The C-terminal domain of a TonB protein from Kozakia baliensis poses a mixed chemical problem. Its site sets exposed hydrophobic side chains beside acidic residues and small polar groups, so an antibody must cover the greasy patches without leaving charges and hydroxyls stranded from water. Every structure and every effect on binding here comes from computation, not measurement.

Target: MAPRIAAPPAPPEKQEKPGCTAPTPTYPASARVMHEQGIAVLALTLAPGGRIQSSSIARSSGYDDLDDAALSIAGHLSCQNTGSEPAQLSLPVNFRLHR

Starting antibody Fv: VH: EVQLQQSGPELVKPGASVKMSCKASGYTFTSKLMHWVKQKPGQGLEWIGYIIPPLDLAKYNEKFKGKATLTSDKSSSTAYMELSSLTSEDSAVYYCARQPSFTYWGQGTLVTVSA VL: DIVMTQSPATLSVTPGDRVSLSCRASQSVKNGLHWYRQKSHESPRLLIKYASVLASGIPSRFSGSGSGSDFTLSINSVEPEDVGVYYCQNSYEEPLTFGSGTKLEIK

The two are predicted to dock like this:
């Protein structure tokens, strides 16, 4: 039985960056009528394992109903964080109207 | 600070018409829809419709077509609602509210239709 | 028209209680659901927008959950100022429709 020599702690492999996949956000009816479009950027804090600890608007789309719709998807995100510390992530949410 | 200031209470006779106003301040009037909501005394809320201020074009709940007429005046940042052919069923408080999640409401206009 | 059904119609509670108010839509409104409180002789006040987003200036004891057709407003420790009628509102599809309300009373 050969003892295994403990390897020095490797620097974390360059793991896949923390990330999220999101459902398509629901376009607010008022935003469709007013032809509002833009990108709301969410600021997310992900616990190890990917649970969302906090979410906020890092950069407004310019429209409060679009920003609110973006925030509303935070509970429906699928996220991963393979690190041992909380991770910060920016998530753009794009609102574009069909022609 | 966003404010929606509505015109004062109206006491009117059946069959008449009434026109009320909602003056907006603290934001760009043409950037948001203005909605109107009815509340009969002691009852819930009914959506009447909205005005699209840049177009002065209204959309109505079907229940209020022919009863309510929504207009706006961009130069005074004011939305208007006219109610026609008044009956006792029209006695209510009428609110203006700014889209979409109605963060801002006017104080209400009480309309009392009394013979 | 999407019918919004609220229950219970009246809820009598003691300050400090945790309460939940139900709102069900007759068809999916996705996240297009807002909650309001109306105190006597006042305009409605927005509490929760898009099912779960706390409106500005609303205390953190309020929260919202749900999506699609089944929604809950929670107050984790009721205070006397919370007395009023609570309305949910469909904002997903026209005509916009409100629930019939839940009256919250302090015992």
């Amino acid at each position: 039985m050969a003892p295994r020599i403990a390897a020095p702690p490797a620097p974390p492999e360059k793991q896949e960056k923390p990330g999220c996949t999101a459902p398509t956000p629901t376009y607010p009816a008022s935003a469709r009528v007013m032809h509002e479009q833009g990108i709301a950027v969410l600021a997310l804090t992900l616990a190890p394992g990917g649970r969302i600890q906090s979410s906020s608007i890092a950069r407004s789309s310019g429209y409060d109903d679009l920003d609110d719709a973006a925030l509303s998807i935070a509970g429906h995100l699928s996220c991963q964080n393979t690190g041992s510390e909380p991770a910060q992530l920016s998530l753009p949410v794009n609102f574009r109207l069909h022609r | 600070e966003v404010q929606l200031q509505q015109s004062g209470p109206e006491l009117v006779k059946p069959g008449a018409s009434v026109k009320m106003s909602c003056k907006a301040s603290g934001y760009t009037f043409t950037s948001k829809l203005m909605h109107w909501v009815k509340q009969k005394p002691g009852q819930g809320l009914e959506w009447i419709g909205y005005i699209i201020p840049p177009l002065d074009l209204a959309k109505y709940n079907e229940k209020f077509k022919g009863k309510a007429t929504l207009t706006s005046d961009k130069s005074s940042s004011t939305a208007y609602m006219e109610l026609s052919s008044l009956t006792s069923e029209d006695s209510a408080v009428y609110y203006c509210a700014r889209q979409p999640s109605f963060t801002y409401w006017g104080q209400g206009t009480l309309v009392t239709v009394s013979a | 028209d999407i019918v919004m059904t609220q229950s219970p119609a009246t809820l009598s509670v003691t300050p400090g209680d945790r309460v939940s108010l139900s709102c069900r839509a007759s068809q999916s409104v996705k996240n297009g659901l807002h909650w309001y409180r109306q105190k006597s002789h006042e305009s409605p006040r927005l509490l929760i927008k898009y099912a779960s987003v706390l409106a500005s200036g609303i205390p953190s004891r309020f929260s919202g959950s749900g999506s699609g057709s089944d929604f809950t407003l929670s107050i984790n420790s009721v205070e006397p100022e919370d007395v009023g009628v609570y309305y949910c509102q469909n904002s997903y599809e026209e005509p916009l429709t409100f629930g019939s309300g839940t009256k919250l009373e302090i015992k």

H: and L: mark the heavy and light chains, each numbered sequentially, and unprefixed residues belong to the target. In the starting model, the heavy chain covers Val33 and Met34 and forms salt bridges with Asp64, while the light chain reaches from Thr26 to Asp68 and Ser72.

## Mutant 1

Problem: True or false: compared with the starting design, H:L57E changes predicted binding very little.

Solution: True. Neither leucine nor glutamate at this CDR-H2 position holds a steady target contact, which probably explains why the added charge is tolerated. The starting design stays.

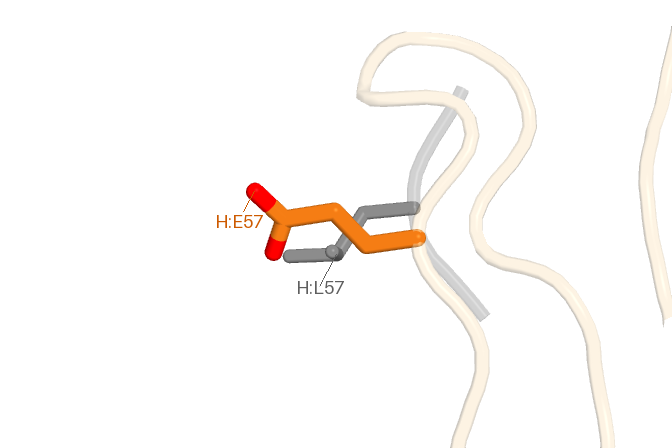
H:L57E has no target residue near enough to draw; close-ups show old side chains in gray, new ones in orange and target residues in blue. Dashes in these pictures mark polar contacts in a single prediction; the text follows the consensus of the predictions, so the two can differ.

## Mutant 2

Problem: Is the H:S31T+H:Y50S variant predicted to be a stronger binder?

Solution: No, a far weaker one, and it is dropped. Originally H:Ser31 grazes Met34 and Glu36, and H:Tyr50 rests against Val33. The mutant cannot be placed reliably, so its contacts are unknown. Losing the ring over Val33 is a plausible cause, but neither substitution is isolated.

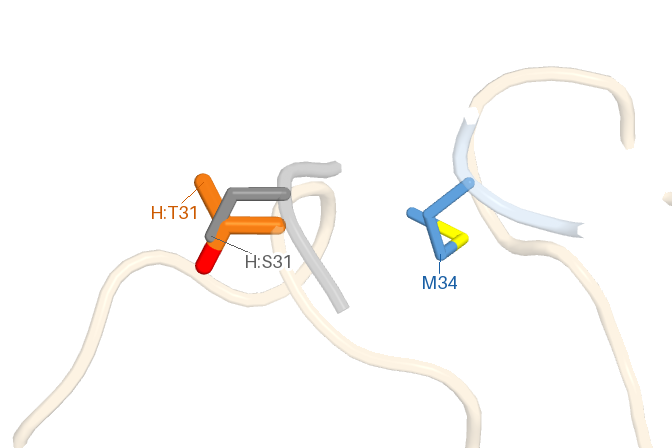
H:S31T is shown with Met34.

## Mutant 3

Problem: Is H:K32Y+H:I52V predicted to strengthen or weaken binding?

Solution: To weaken it greatly, so both are discarded. H:Lys32 in CDR-H1 pairs with Asp64, and H:Ile52 in CDR-H2 touches Val33. No trustworthy arrangement emerges for the mutant. Tyrosine cannot form that salt bridge and valine has less reach, so either could contribute.

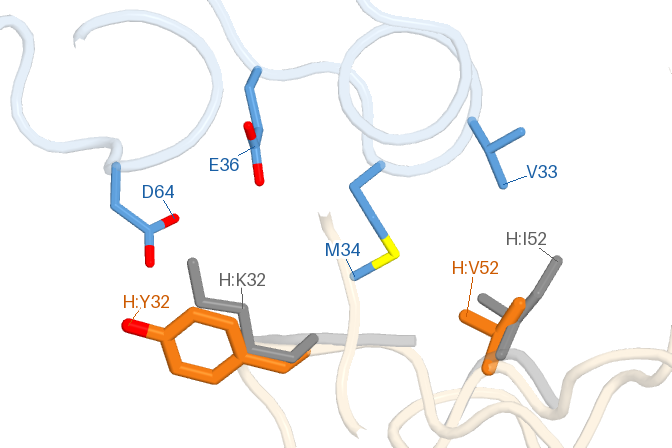
H:K32Y+H:I52V is laid onto the earlier pose, with Val33, Met34, Glu36 and Asp64.

## Mutant 4

Problem: Is predicted binding preserved, improved or reduced following L:K30L?

Solution: Preserved, and the starting design stays. In CDR-L1, lysine lies against Thr26, whereas leucine meets His76 in a shifted pose. H:Pro100 gains contact with Asp64 and Asp68, and H:Ser101 hydrogen-bonds to Asp68. However, H:Leu33 leaves Val33 and Met34, and H:Tyr50 leaves Val33. Gains and losses appear to cancel.

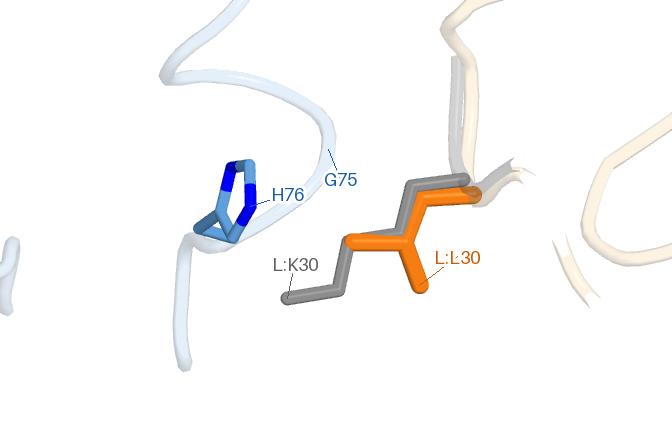
L:K30L is shown with Gly75 and His76, the old binder laid onto the new pose.

## Mutant 5

Problem: Suppose someone swaps in L:G32Q+L:S52N. Is that an upgrade for predicted binding?

Solution: Yes, and it becomes the best design so far. L:Gly32 has no steady contact, but glutamine reaches Thr26. In CDR-L2, L:Ser52 only brushes Ser72, while the longer asparagine hydrogen-bonds to both its side chain and backbone. The L:Tyr50 backbone also bonds to Ser72. Amides seem to suit these polar spots, though the pair shares the credit.

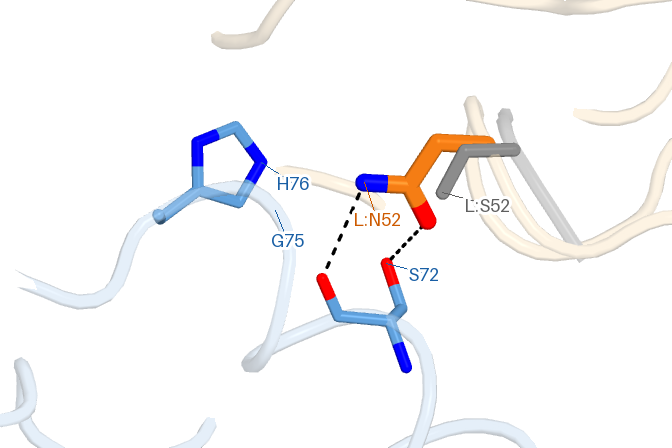
L:S52N is shown with Ser72, Gly75 and His76.

## Mutant 6

Problem: If H:Y50F+L:Y50P is adopted, is it worth keeping?

Solution: No, predicted binding declines sharply. H:Phe50 keeps tyrosine's contact with Val33. L:Pro50 touches Asp68 and Ser72 but loses tyrosine's contacts with Pro28 and Ala69. The backbone hydrogen bond to Ser72 goes too, and L:Asn52 loses its side-chain bond there. Proline, lacking both an aromatic ring and a backbone NH, is the likelier cause.

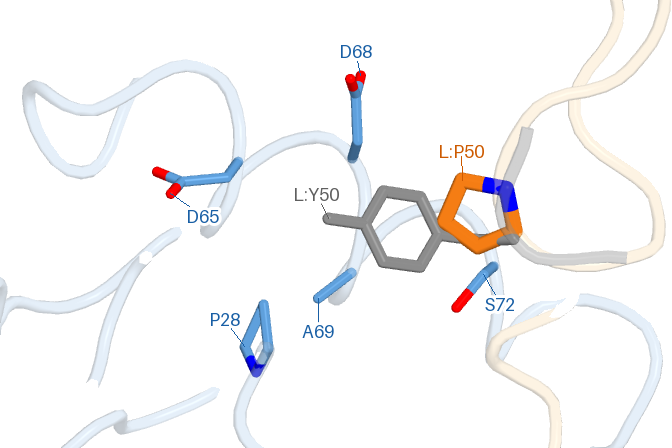
L:Y50P is shown with Pro28, Asp65, Asp68, Ala69 and Ser72.

## Mutant 7

Problem: True or false: compared with the best design so far, H:Y50R changes predicted binding very little.

Solution: False; it deteriorates, and tyrosine stays. The ring sits against Val33, which arginine scarcely reaches. A flexible, charged side chain is probably poor cover for this hydrophobic spot.

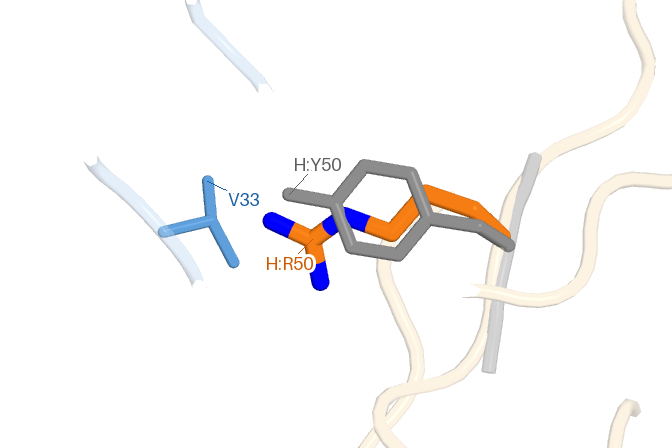
H:Y50R is shown with Val33.

## Mutant 8

Problem: Is the H:T30D+H:L33Y variant expected to be a stronger binder?

Solution: No, a much weaker one, in a different pose, and it is set aside. H:Thr30 skims Met34, whereas aspartate lands near Glu36, Asp64 and Asp65. H:Leu33 spans Ser30, Val33 and Met34, but tyrosine retains only Ser30. Charge repulsion and lost hydrophobic contact may both matter in CDR-H1.

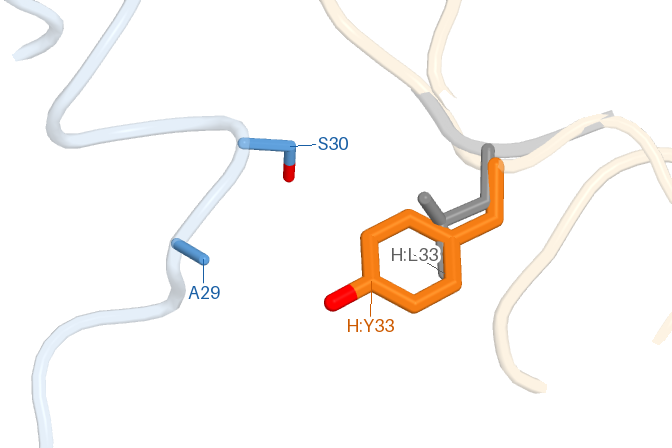
H:L33Y is shown with Ala29 and Ser30, the old binder laid onto the new pose.

## Mutant 9

Problem: Is L:Y50F+L:E94F predicted to strengthen or weaken binding?

Solution: To strengthen it, making this the best design so far. L:Phe50 keeps tyrosine's contacts with Pro28, Asp68 and Ala69, plus the backbone bond to Ser72. In CDR-L3, L:Glu94 has no steady partner, while phenylalanine settles against Ala29 and Val33. This added hydrophobic cover probably helps, although it is not tested alone.

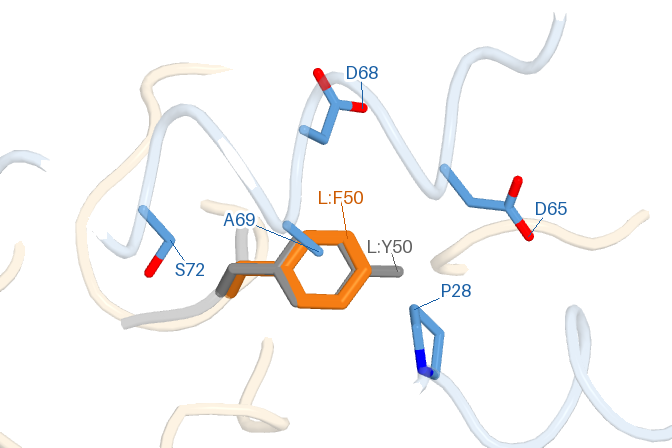
L:Y50F is shown with Pro28, Asp65, Asp68, Ala69 and Ser72.

## Mutant 10

Problem: Is predicted binding preserved, improved or reduced following H:Y50T+H:I52Y?

Solution: Greatly reduced, so neither is kept. Both original residues touch Val33; in a shifted pose, H:Tyr52 meets Met34 instead and H:Thr50 only grazes it. H:Leu33 loses Val33, H:Gln99 loses Ser30, and L:Lys49 loses close contact with Asp68. New contacts from H:Lys32, H:Leu57 and H:Lys59 apparently cannot compensate.

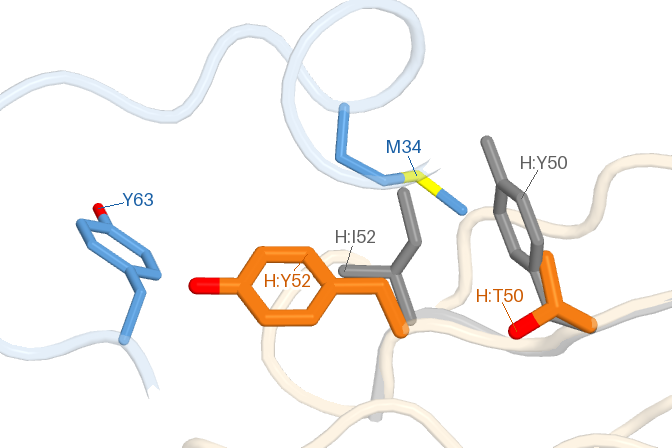
H:Y50T+H:I52Y is shown with Met34 and Tyr63, the old binder laid onto the new pose.

## Mutant 11

Problem: Suppose someone swaps in H:Q99N+L:S91F. Is that an upgrade for predicted binding?

Solution: No, a downgrade, and it is dropped. In CDR-H3, asparagine touches Ser30 as glutamine does. L:Ser91 hardly reaches Ala29, whereas phenylalanine contacts Ala29 and Ser30, and L:Phe50 gains Ser72. The contacts do not explain the decline.

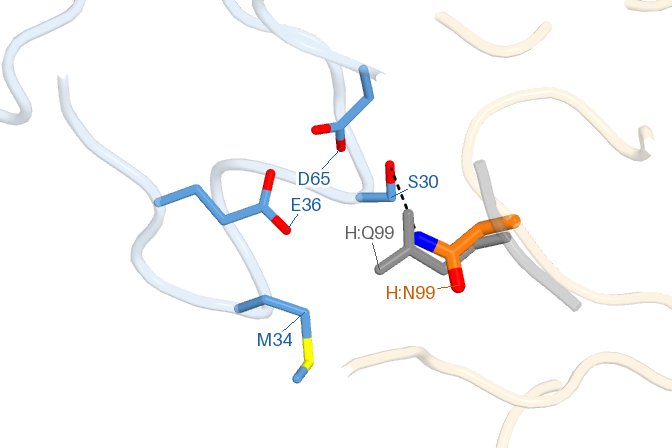
H:Q99N is shown with Ser30, Met34, Glu36 and Asp65.

## Mutant 12

Problem: If H:L33I+L:F50W is adopted, is it worth keeping?

Solution: No, predicted binding falls steeply. Isoleucine keeps leucine's contacts with Ser30, Val33 and Met34. Tryptophan keeps phenylalanine's neighbors and touches Ser72, but loses the backbone bond to it. L:Asn52 lets go of Ser72 entirely, while L:Gln32 gains a bond to the Tyr27 backbone. The larger ring may push CDR-L2 away, though isoleucine could also contribute.

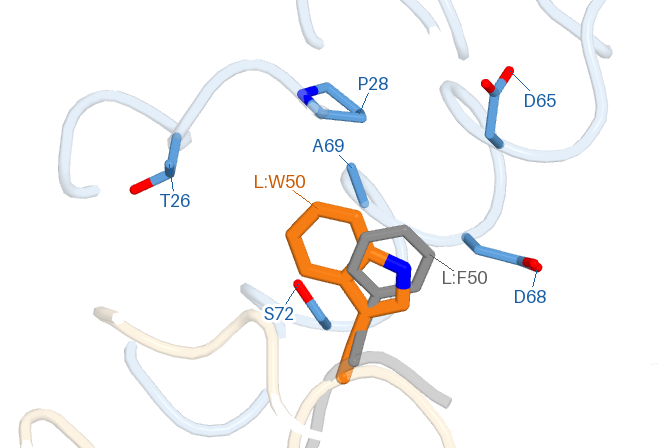
L:F50W is shown with Thr26, Pro28, Asp65, Asp68, Ala69 and Ser72.

## Mutant 13

Problem: True or false: compared with the best design so far, H:P100G changes predicted binding very little.

Solution: False; it improves, and glycine is carried forward. Proline presses against Asp65, which glycine hardly touches. Yet new hydrogen bonds join H:Gln99 to Asp65, H:His35 to Ser30, and L:Gln32 to the Thr26 backbone. A smaller, more flexible residue in CDR-H3 may let these partners settle together.

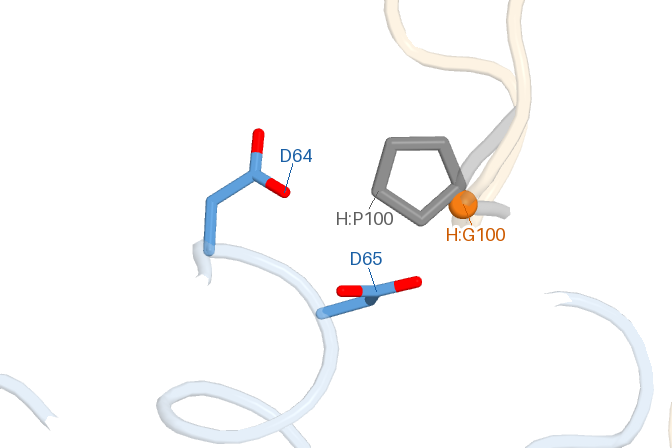
H:P100G is shown with Asp64 and Asp65.

## Mutant 14

Problem: Is the H:I52V+L:F50Y variant predicted to be a stronger binder?

Solution: No, it should bind about as well, and is not adopted. Valine trades isoleucine's firm contact with Val33 for glancing ones with Val33 and Met34. Tyrosine keeps most of phenylalanine's contacts and adds a hydrogen bond to the Asp65 backbone, while L:Ser67 meets His76. The substitutions may be harmless or may offset each other.

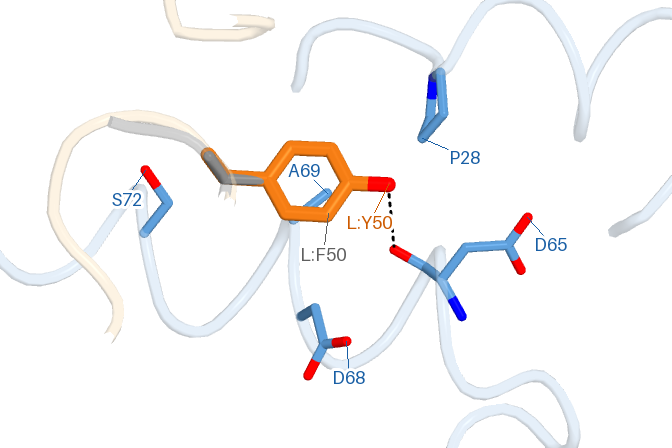
L:F50Y is shown with Pro28, Asp65, Asp68, Ala69 and Ser72.

## Mutant 15

Problem: Is H:I52V+L:N31L predicted to strengthen or weaken binding?

Solution: Neither; it stays about the same, and the pair is left out. Valine again only brushes Val33 and Met34. In CDR-L1, leucine exchanges asparagine's hydrogen bond to Ser72 for contact with Ser72, Ile73 and His76, perhaps an even trade. Valine's presence in both neutral mutants points to H:K32Y as the likelier liability in mutant 3.

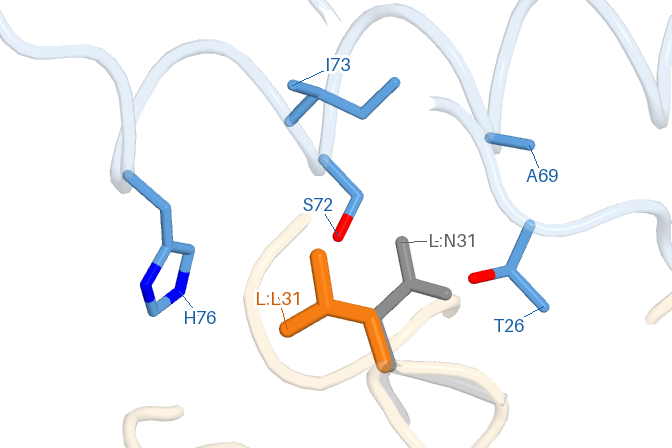
L:N31L is shown with Thr26, Ala69, Ser72, Ile73 and His76.

## What the target wants

The best design overall is mutant 13, carrying H:P100G+L:G32Q+L:Y50F+L:S52N+L:E94F. It is predicted to bind far better than the start, with a confidently modelled interface.

Final design: VH: EVQLQQSGPELVKPGASVKMSCKASGYTFTSKLMHWVKQKPGQGLEWIGYIIPPLDLAKYNEKFKGKATLTSDKSSSTAYMELSSLTSEDSAVYYCARQGSFTYWGQGTLVTVSA VL: DIVMTQSPATLSVTPGDRVSLSCRASQSVKNQLHWYRQKSHESPRLLIKFANVLASGIPSRFSGSGSGSDFTLSINSVEPEDVGVYYCQNSYEFPLTFGSGTKLEIK

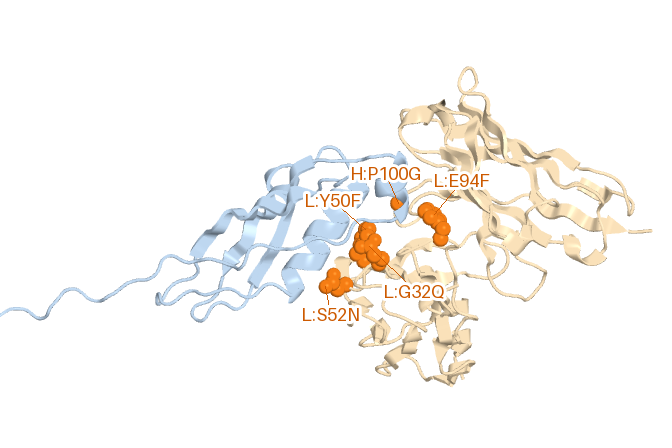
The final complex shows the target in pale blue, the binder in pale orange and the changed side chains as orange spheres.

The predictions favor hydrophobic cover over the helix bearing Ala29, Val33 and Met34, supplied by H:Leu33, H:Tyr50, H:Ile52, H:Pro54 and L:Phe94. They favor positive charge at the acidic residues: H:Lys32 by Glu36, Asp64 and Asp65, H:Arg98 by Asp64, and L:Lys49 by Asp68. Glycine at H:100 appears to help H:Gln99 and H:His35 form hydrogen bonds.

On the light chain, they favor phenylalanine or tyrosine at L:50 against Pro28 and Ala69, with amides at L:32 for Thr26 and L:52 for Ser72.

They disfavor arginine at H:50. With less certainty, since these substitutions come in pairs, they also warn against small polar residues at H:50, tyrosine at H:32 or H:33, negative charge at H:30, and proline or tryptophan at L:50, where the hydrogen bonds to Ser72 are easily lost.